A nanobody against bacterial peptidyl-tRNA hydrolase

The nanobody covers a patch of bacterial peptidyl-tRNA hydrolase made of one face of a helix and the strands beside it. The helix presents both hydrophobic and charged side chains, while the strands mix hydrophobic residues with polar amides. Every structure and binding effect described here comes from computation, with nothing measured.

Target sequence: MSKLITITRQDLPIGYQIAQCCHSVADFAYYQPELFKYWRENSNYKICLSVKDEQSLIKLHKKLIDKGAQVVAFIEPDLQNQMTAITFYGTPEYQKVTSYLPLAGKQLNHNIL

Starting nanobody sequence: QVQLQESGGGLVQAGGSLRLSCAGSGRLSDLLTLAWFRQAPGKEREFVSSIFVEIDLLVYRDSVKGRFTIARDNAANAVYLQMNSLKPEDTAVYYCAARSGDKEYNYWGQGTQVTVSS

Predicted complex (target, then binder):
Amino acid sequence: MSKLITITRQDLPIGYQIAQCCHSVADFAYYQPELFKYWRENSNYKICLSVKDEQSLIKLHKKLIDKGAQVVAFIEPDLQNQMTAITFYGTPEYQKVTSYLPLAGKQLNHNIL
Amino acid sequence: QVQLQESGGGLVQAGGSLRLSCAGSGRLSDLLTLAWFRQAPGKEREFVSSIFVEIDLLVYRDSVKGRFTIARDNAANAVYLQMNSLKPEDTAVYYCAARSGDKEYNYWGQGTQVTVSS
Repeated sequence: MSKLITITRQDLPIGYQIAQCCHSVADFAYYQPELFKYWRENSNYKICLSVKDEQSLIKLHKKLIDKGAQVVAFIEPDLQNQMTAITFYGTPEYQKVTSYLPLAGKQLNHNIL
Repeated sequence: QVQLQESGGGLVQAGGSLRLSCAGSGRLSDLLTLAWFRQAPGKEREFVSSIFVEIDLLVYRDSVKGRFTIARDNAANAVYLQMNSLKPEDTAVYYCAARSGDKEYNYWGQGTQVTVSS
């Protein structure tokens, strides 16, 4: 079953993680509207996962792109234009890349930005 | 250590074009992000554009989208900003900047003046 997968960062406060995931999904809908519509009309399953920091997120973005995924990243102006979340259409094949990741809402360090 | 040097600034009429260049003394391909910022007199420095080196993701402030293009050239070890359809409000000192892995930009050039006359 395909899912819309969003990945954010554990080094952000939990409230920020929620907002960044929402921004990333909104950007996915805006930049990938046909794929978003397909997902919404078929599986409508959503999962939000996390990695520890920006460098981990960028490496994961590259890994998914290299495998052919359509990845949309949110770049947060209020955090020095850092990458804070990514969203992609997670076919079963792409899910193998991310299935080991913890859910979003986990915080690695106390409110470090 | 990376050292950055901008060039290509100058005086141009509104509607005109300029291409800014930034040469690096160390390998720019090893950096996380390369960026352009600008600062007008009496104003705070503002983000213009960046590129995430590993994935070639391009980012632009809204006011320059469609007019400015960031690109890099690994062979020349350079990043540049093509600025088209220039407006008087684009007048500023333009800075090349880079991040190596910190959350903040830690490498900065000395800046190049861009002046757009009406």

Residues are numbered sequentially along each chain, not by an antibody scheme. At the start, the binder's CDR2 lies across target I58, H61 and K62 on the helix and I75 and M83 on the strands. CDR1 also reaches target I58, framework F47 rests against target N81, and CDR3 supplies polar contacts. Replacements are always in the binder, and each variant is built on and compared with the best design so far.

G101Y replaces a CDR3 glycine whose backbone hydrogen-bonds to target Q55. The variant is predicted to bind worse and is dropped. It has no reliable placement on the target, perhaps because the loop needs glycine's flexibility or has no room for a ring.

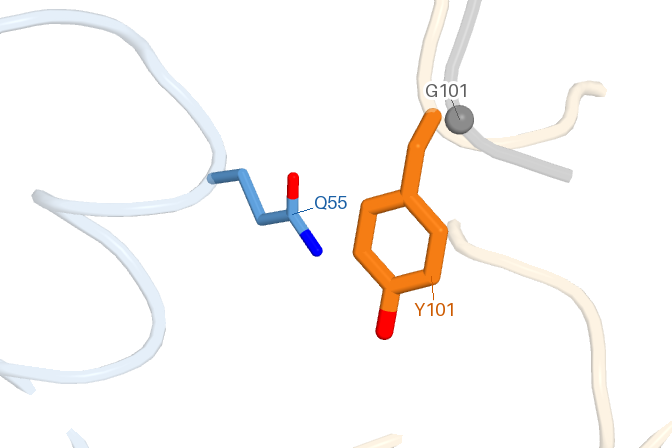
G101Y beside target Q55, with the old side chain in gray, the new one in orange and the target's residues in blue. In every panel, a dashed line is a polar contact in that particular model; the description keeps to bonds found in a majority of the models.

L32N/E54D alters a CDR1 leucine resting on target I58 and a CDR2 glutamate lying against target K62. The modelled interface deteriorates sharply, and the pair is discarded. The binder's position becomes uncertain. Asparagine is a polar partner for isoleucine and aspartate has less reach than glutamate, so either could be responsible.

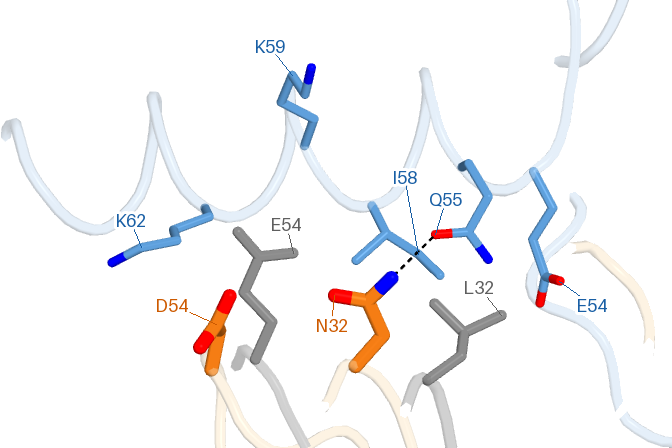
L32N/E54D with target E54, Q55, I58, K59 and K62.

I55V trims a CDR2 side chain that sits against target H61 and K62. This is expected to enhance affinity, and the variant becomes the best design so far. Valine keeps those contacts and also reaches target I65. The smaller branched group probably settles more closely onto the helix.

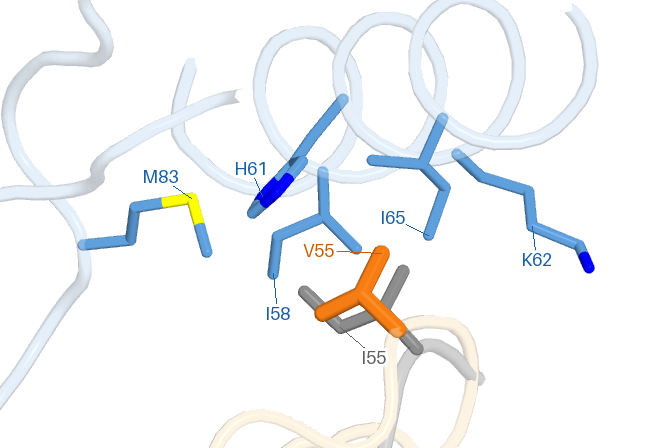
I55V with target I58, H61, K62, I65 and M83.

D102S changes a CDR3 aspartate that has no stable contact with the target. The variant is predicted to bind better, so the replacement stays. Serine makes no lasting contact either, leaving the gain unexplained by the contacts.

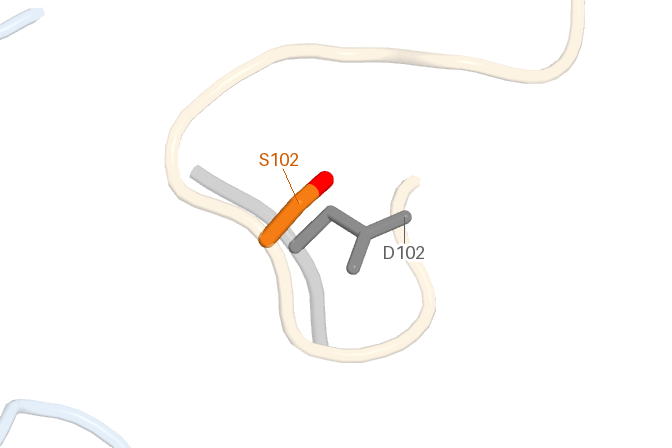
D102S, with no target residue near enough to be drawn.

Y105I replaces a CDR3 tyrosine that only grazes target Q80. The modelled interface deteriorates, and tyrosine is retained. Isoleucine has no consistent contact with the target. So light a touch is a weak explanation, and the ring may also help support the loop.

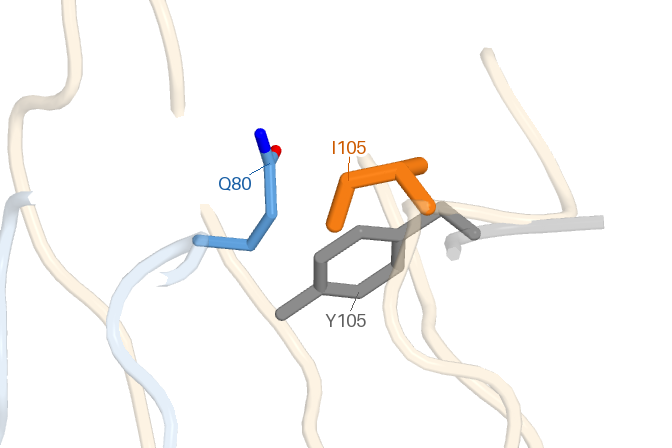
Y105I near target Q80.

F52W/S100P/G101D changes CDR2 and CDR3 together. Binder F52 nestles among target I58, I75, Q82 and M83, the S100 backbone hydrogen-bonds to target Q55, and G101 now just brushes that glutamine. The combination is expected to reduce affinity greatly and is set aside. No dependable binding arrangement emerges. Tryptophan may crowd its site, while proline and aspartate could reshape CDR3, but their effects cannot be separated.

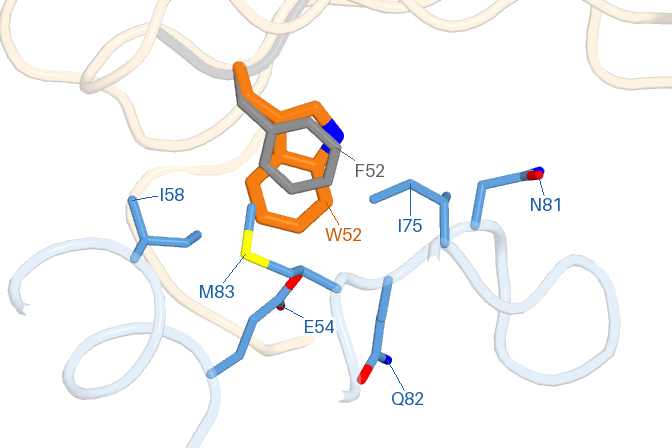
F52W laid onto the earlier design's pose, with target E54, I58, I75, N81, Q82 and M83.

F52M/L57F exchanges the same phenylalanine along with a CDR2 leucine that leans on target I75. Predicted binding is far worse, and neither replacement is kept. The complex cannot be modelled with confidence. Both side chains remain hydrophobic, which suggests that shape matters at one or both positions.

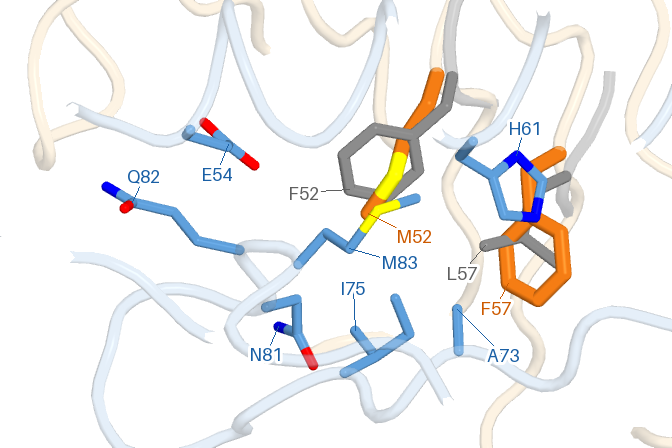
F52M/L57F with target E54, H61, A73, I75, N81, Q82 and M83.

F52S alone removes the ring that spans target I58 on the helix and I75, Q82 and M83 on the strands. The modelled interface deteriorates severely, so phenylalanine stays. The variant finds no well-defined position. A small polar serine probably leaves the hydrophobic centre of the patch unfilled, and this variant ties the loss to position 52 itself.

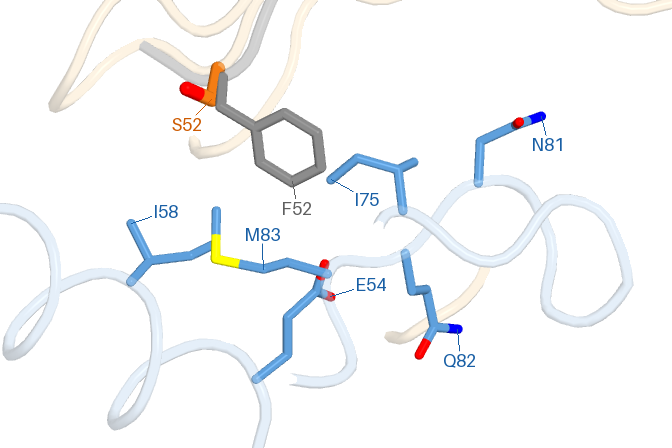
F52S laid onto the earlier design's pose, with target E54, I58, I75, N81, Q82 and M83.

R99F replaces the CDR3 arginine that forms a salt bridge with target E54. This variant is predicted to bind much worse and goes no further. Its placement is unreliable. Phenylalanine cannot pair with a carboxylate, so the likely cost is a charged anchor that helps orient the binder.

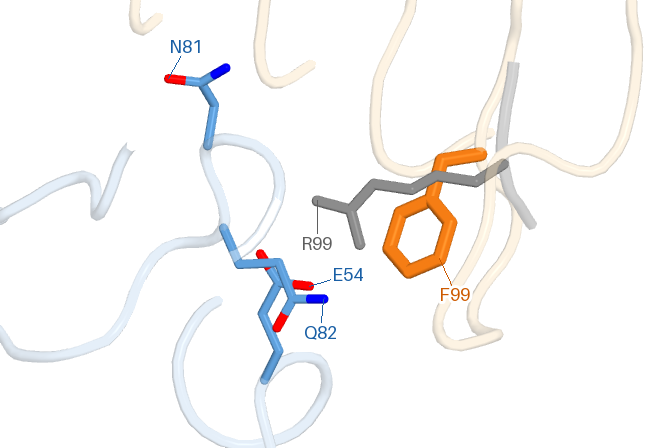
R99F with target E54, N81 and Q82.

V55T puts a hydroxyl in place of a methyl on the valine touching target H61, K62 and I65. The replacement is expected to reduce affinity, and valine is kept. Threonine meets target I58, H61 and K62 but loses I65, and binder F52 loses its contact with target Q82. Since the two side chains are similar in size, polarity is the probable cause.

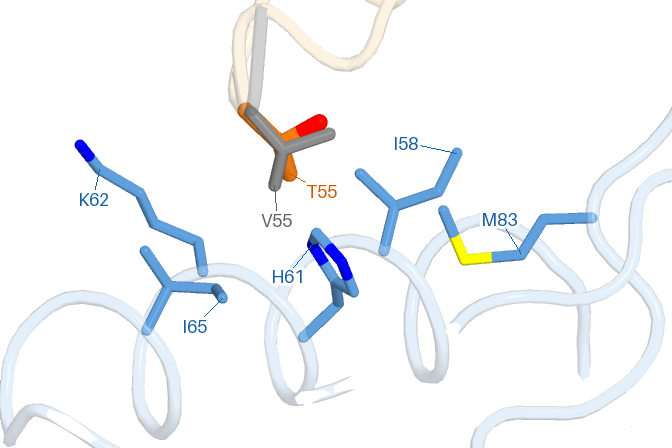
V55T with target I58, H61, K62, I65 and M83.

L57I moves the branch point of the leucine resting against target I75. The variant is predicted to bind worse and is not carried forward. Isoleucine still touches I75 and adds target H61, so lost contacts do not explain the result. Branching next to the backbone may suit this part of CDR2 less well.

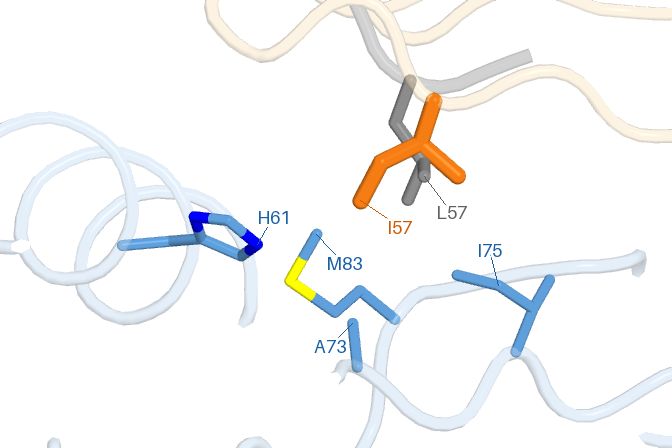
L57I with target H61, A73, I75 and M83.

E54L/K103D changes two charged residues. At this stage binder E54 lies against target I58, while binder K103 touches target Q82 and sits near the like charge of target R9. The modelled interface improves, making this the best design so far. L54 spreads over target I58, K59 and K62, and D103 forms a backbone hydrogen bond to target Q82. Leucine plausibly suits the isoleucine and the hydrocarbon stems of the lysines, while aspartate removes a repulsion. Either or both could account for the gain.

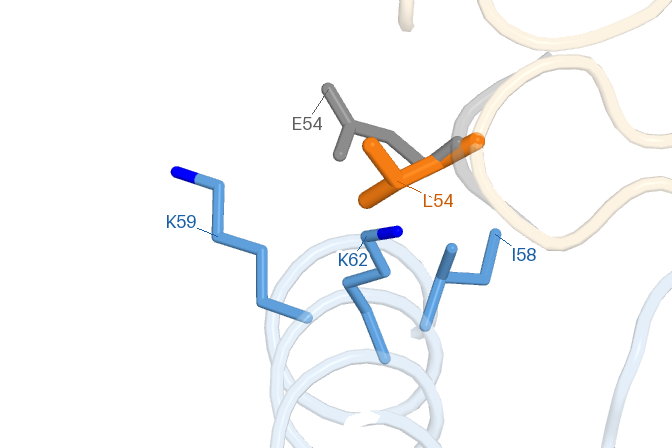
E54L with target I58, K59 and K62.

T33V/L58P/E104Q involves all three loops. Binder T33 and L58 have no persistent target contacts, and E104 only skims target Q80. Together the replacements are expected to enhance affinity, and all are adopted. V33 and P58 still make no stable contact, and Q104 remains a marginal neighbour of Q80. Elsewhere, binder V59 gains contact with target N81, while binder L57 loosens from target I75. A small shift in how the binder sits may be at work, though no single replacement can be credited.

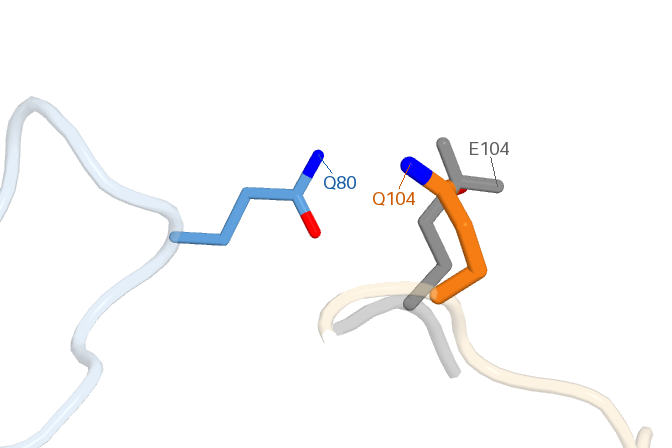
E104Q near target Q80.

V55H/R99Y replaces the valine on target H61, K62 and I65 and the arginine paired with target E54. The modelled interface deteriorates markedly, and the variant is dropped. There is no trustworthy model of the complex. As with R99F, an aromatic ring cannot supply the salt bridge, and histidine may also be too large and polar for the valine's site.

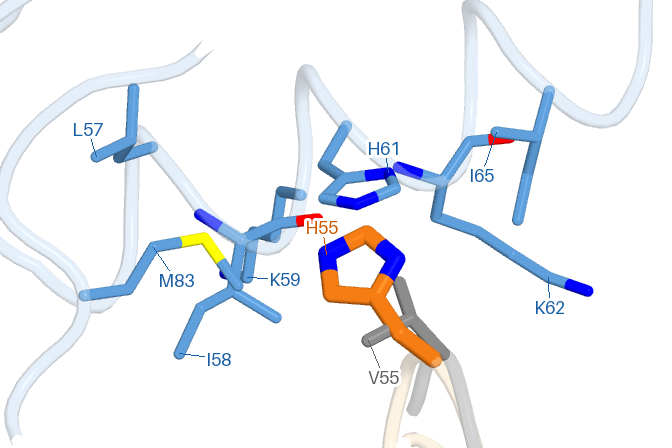
V55H laid onto the earlier design's pose, with target L57, I58, K59, H61, K62, I65 and M83.

L54R/D103E changes the leucine covering target I58, K59 and K62 and lengthens an aspartate that now only brushes target Q80 and Q82. The pair is predicted to bind far worse and is discarded. R54 retains only target I58, and E103 has no steady partner. Repulsion between arginine and the target's lysines is a plausible reason, although E103 may contribute.

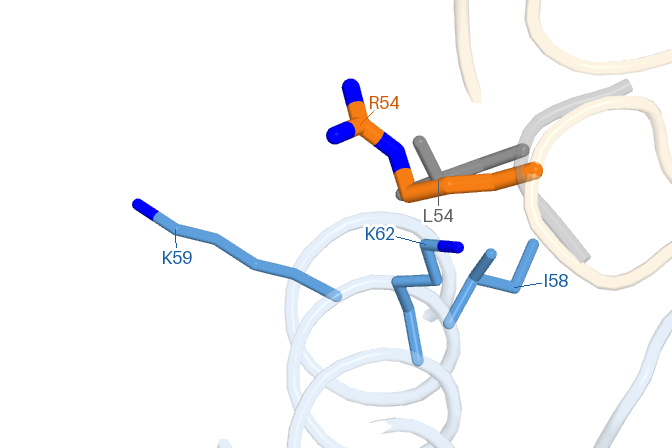
L54R with target I58, K59 and K62.

L32Y/L57I changes the CDR1 leucine on target I58 and the CDR2 leucine that now lightly touches target A73, I75 and M83. A large reduction in affinity is expected, so both leucines remain. Y32 leaves I58 to lie against target Q55 and hydrogen-bond with it, while I57 contacts target H61. The new hydrogen bond apparently does not make up for the lost hydrophobic contacts. L57I was already unfavorable alone, so tyrosine's share is uncertain.

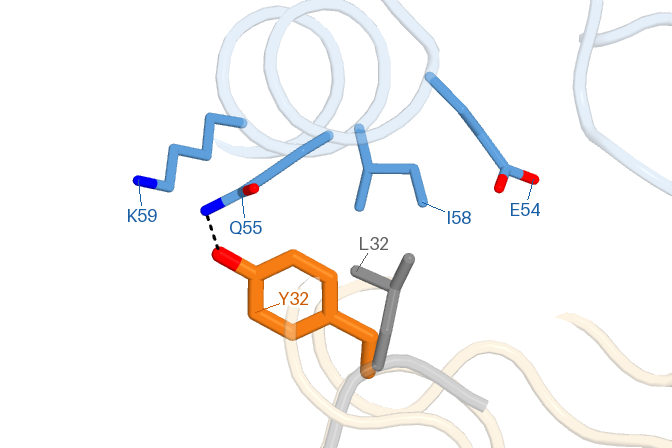
L32Y with target E54, Q55, I58 and K59.

The best design overall carries T33V/E54L/I55V/L58P/D102S/K103D/E104Q. It is predicted to bind far better than the starting nanobody, and its interface is modelled with confidence.

Final nanobody sequence: QVQLQESGGGLVQAGGSLRLSCAGSGRLSDLLVLAWFRQAPGKEREFVSSIFVLVDLPVYRDSVKGRFTIARDNAANAVYLQMNSLKPEDTAVYYCAARSGSDQYNYWGQGTQVTVSS

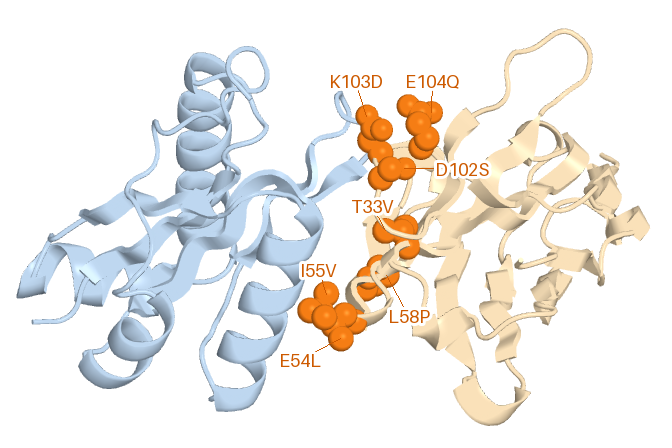
The whole final complex, with the target in pale blue, the binder in pale orange and the side chains that differ from the start as orange spheres.

Against this target, the predictions favor a close-fitting hydrophobic surface with a charged anchor beside it. Binder F52 fills the space among target I58, I75, Q82 and M83, and binder R99 pairs with target E54. Along the helix, the favored residues are a small nonpolar valine at binder position 55 for target H61, K62 and I65, and leucines at 32 and 54 around target I58, though the leucines there were only examined alongside other replacements. Binder F47 and V59 cover target N81, with V59 also on I75, but neither was varied.

The predictions argue against giving up binder F52 or R99, adding polarity at 55, or using isoleucine at 57 or 105 or tyrosine at 101. With less certainty, they also disfavor positive binder charges facing target R9, K59 or K62. Positions with little direct contact are worth exploring too, since D102S and T33V/L58P/E104Q both improve the modelled interface.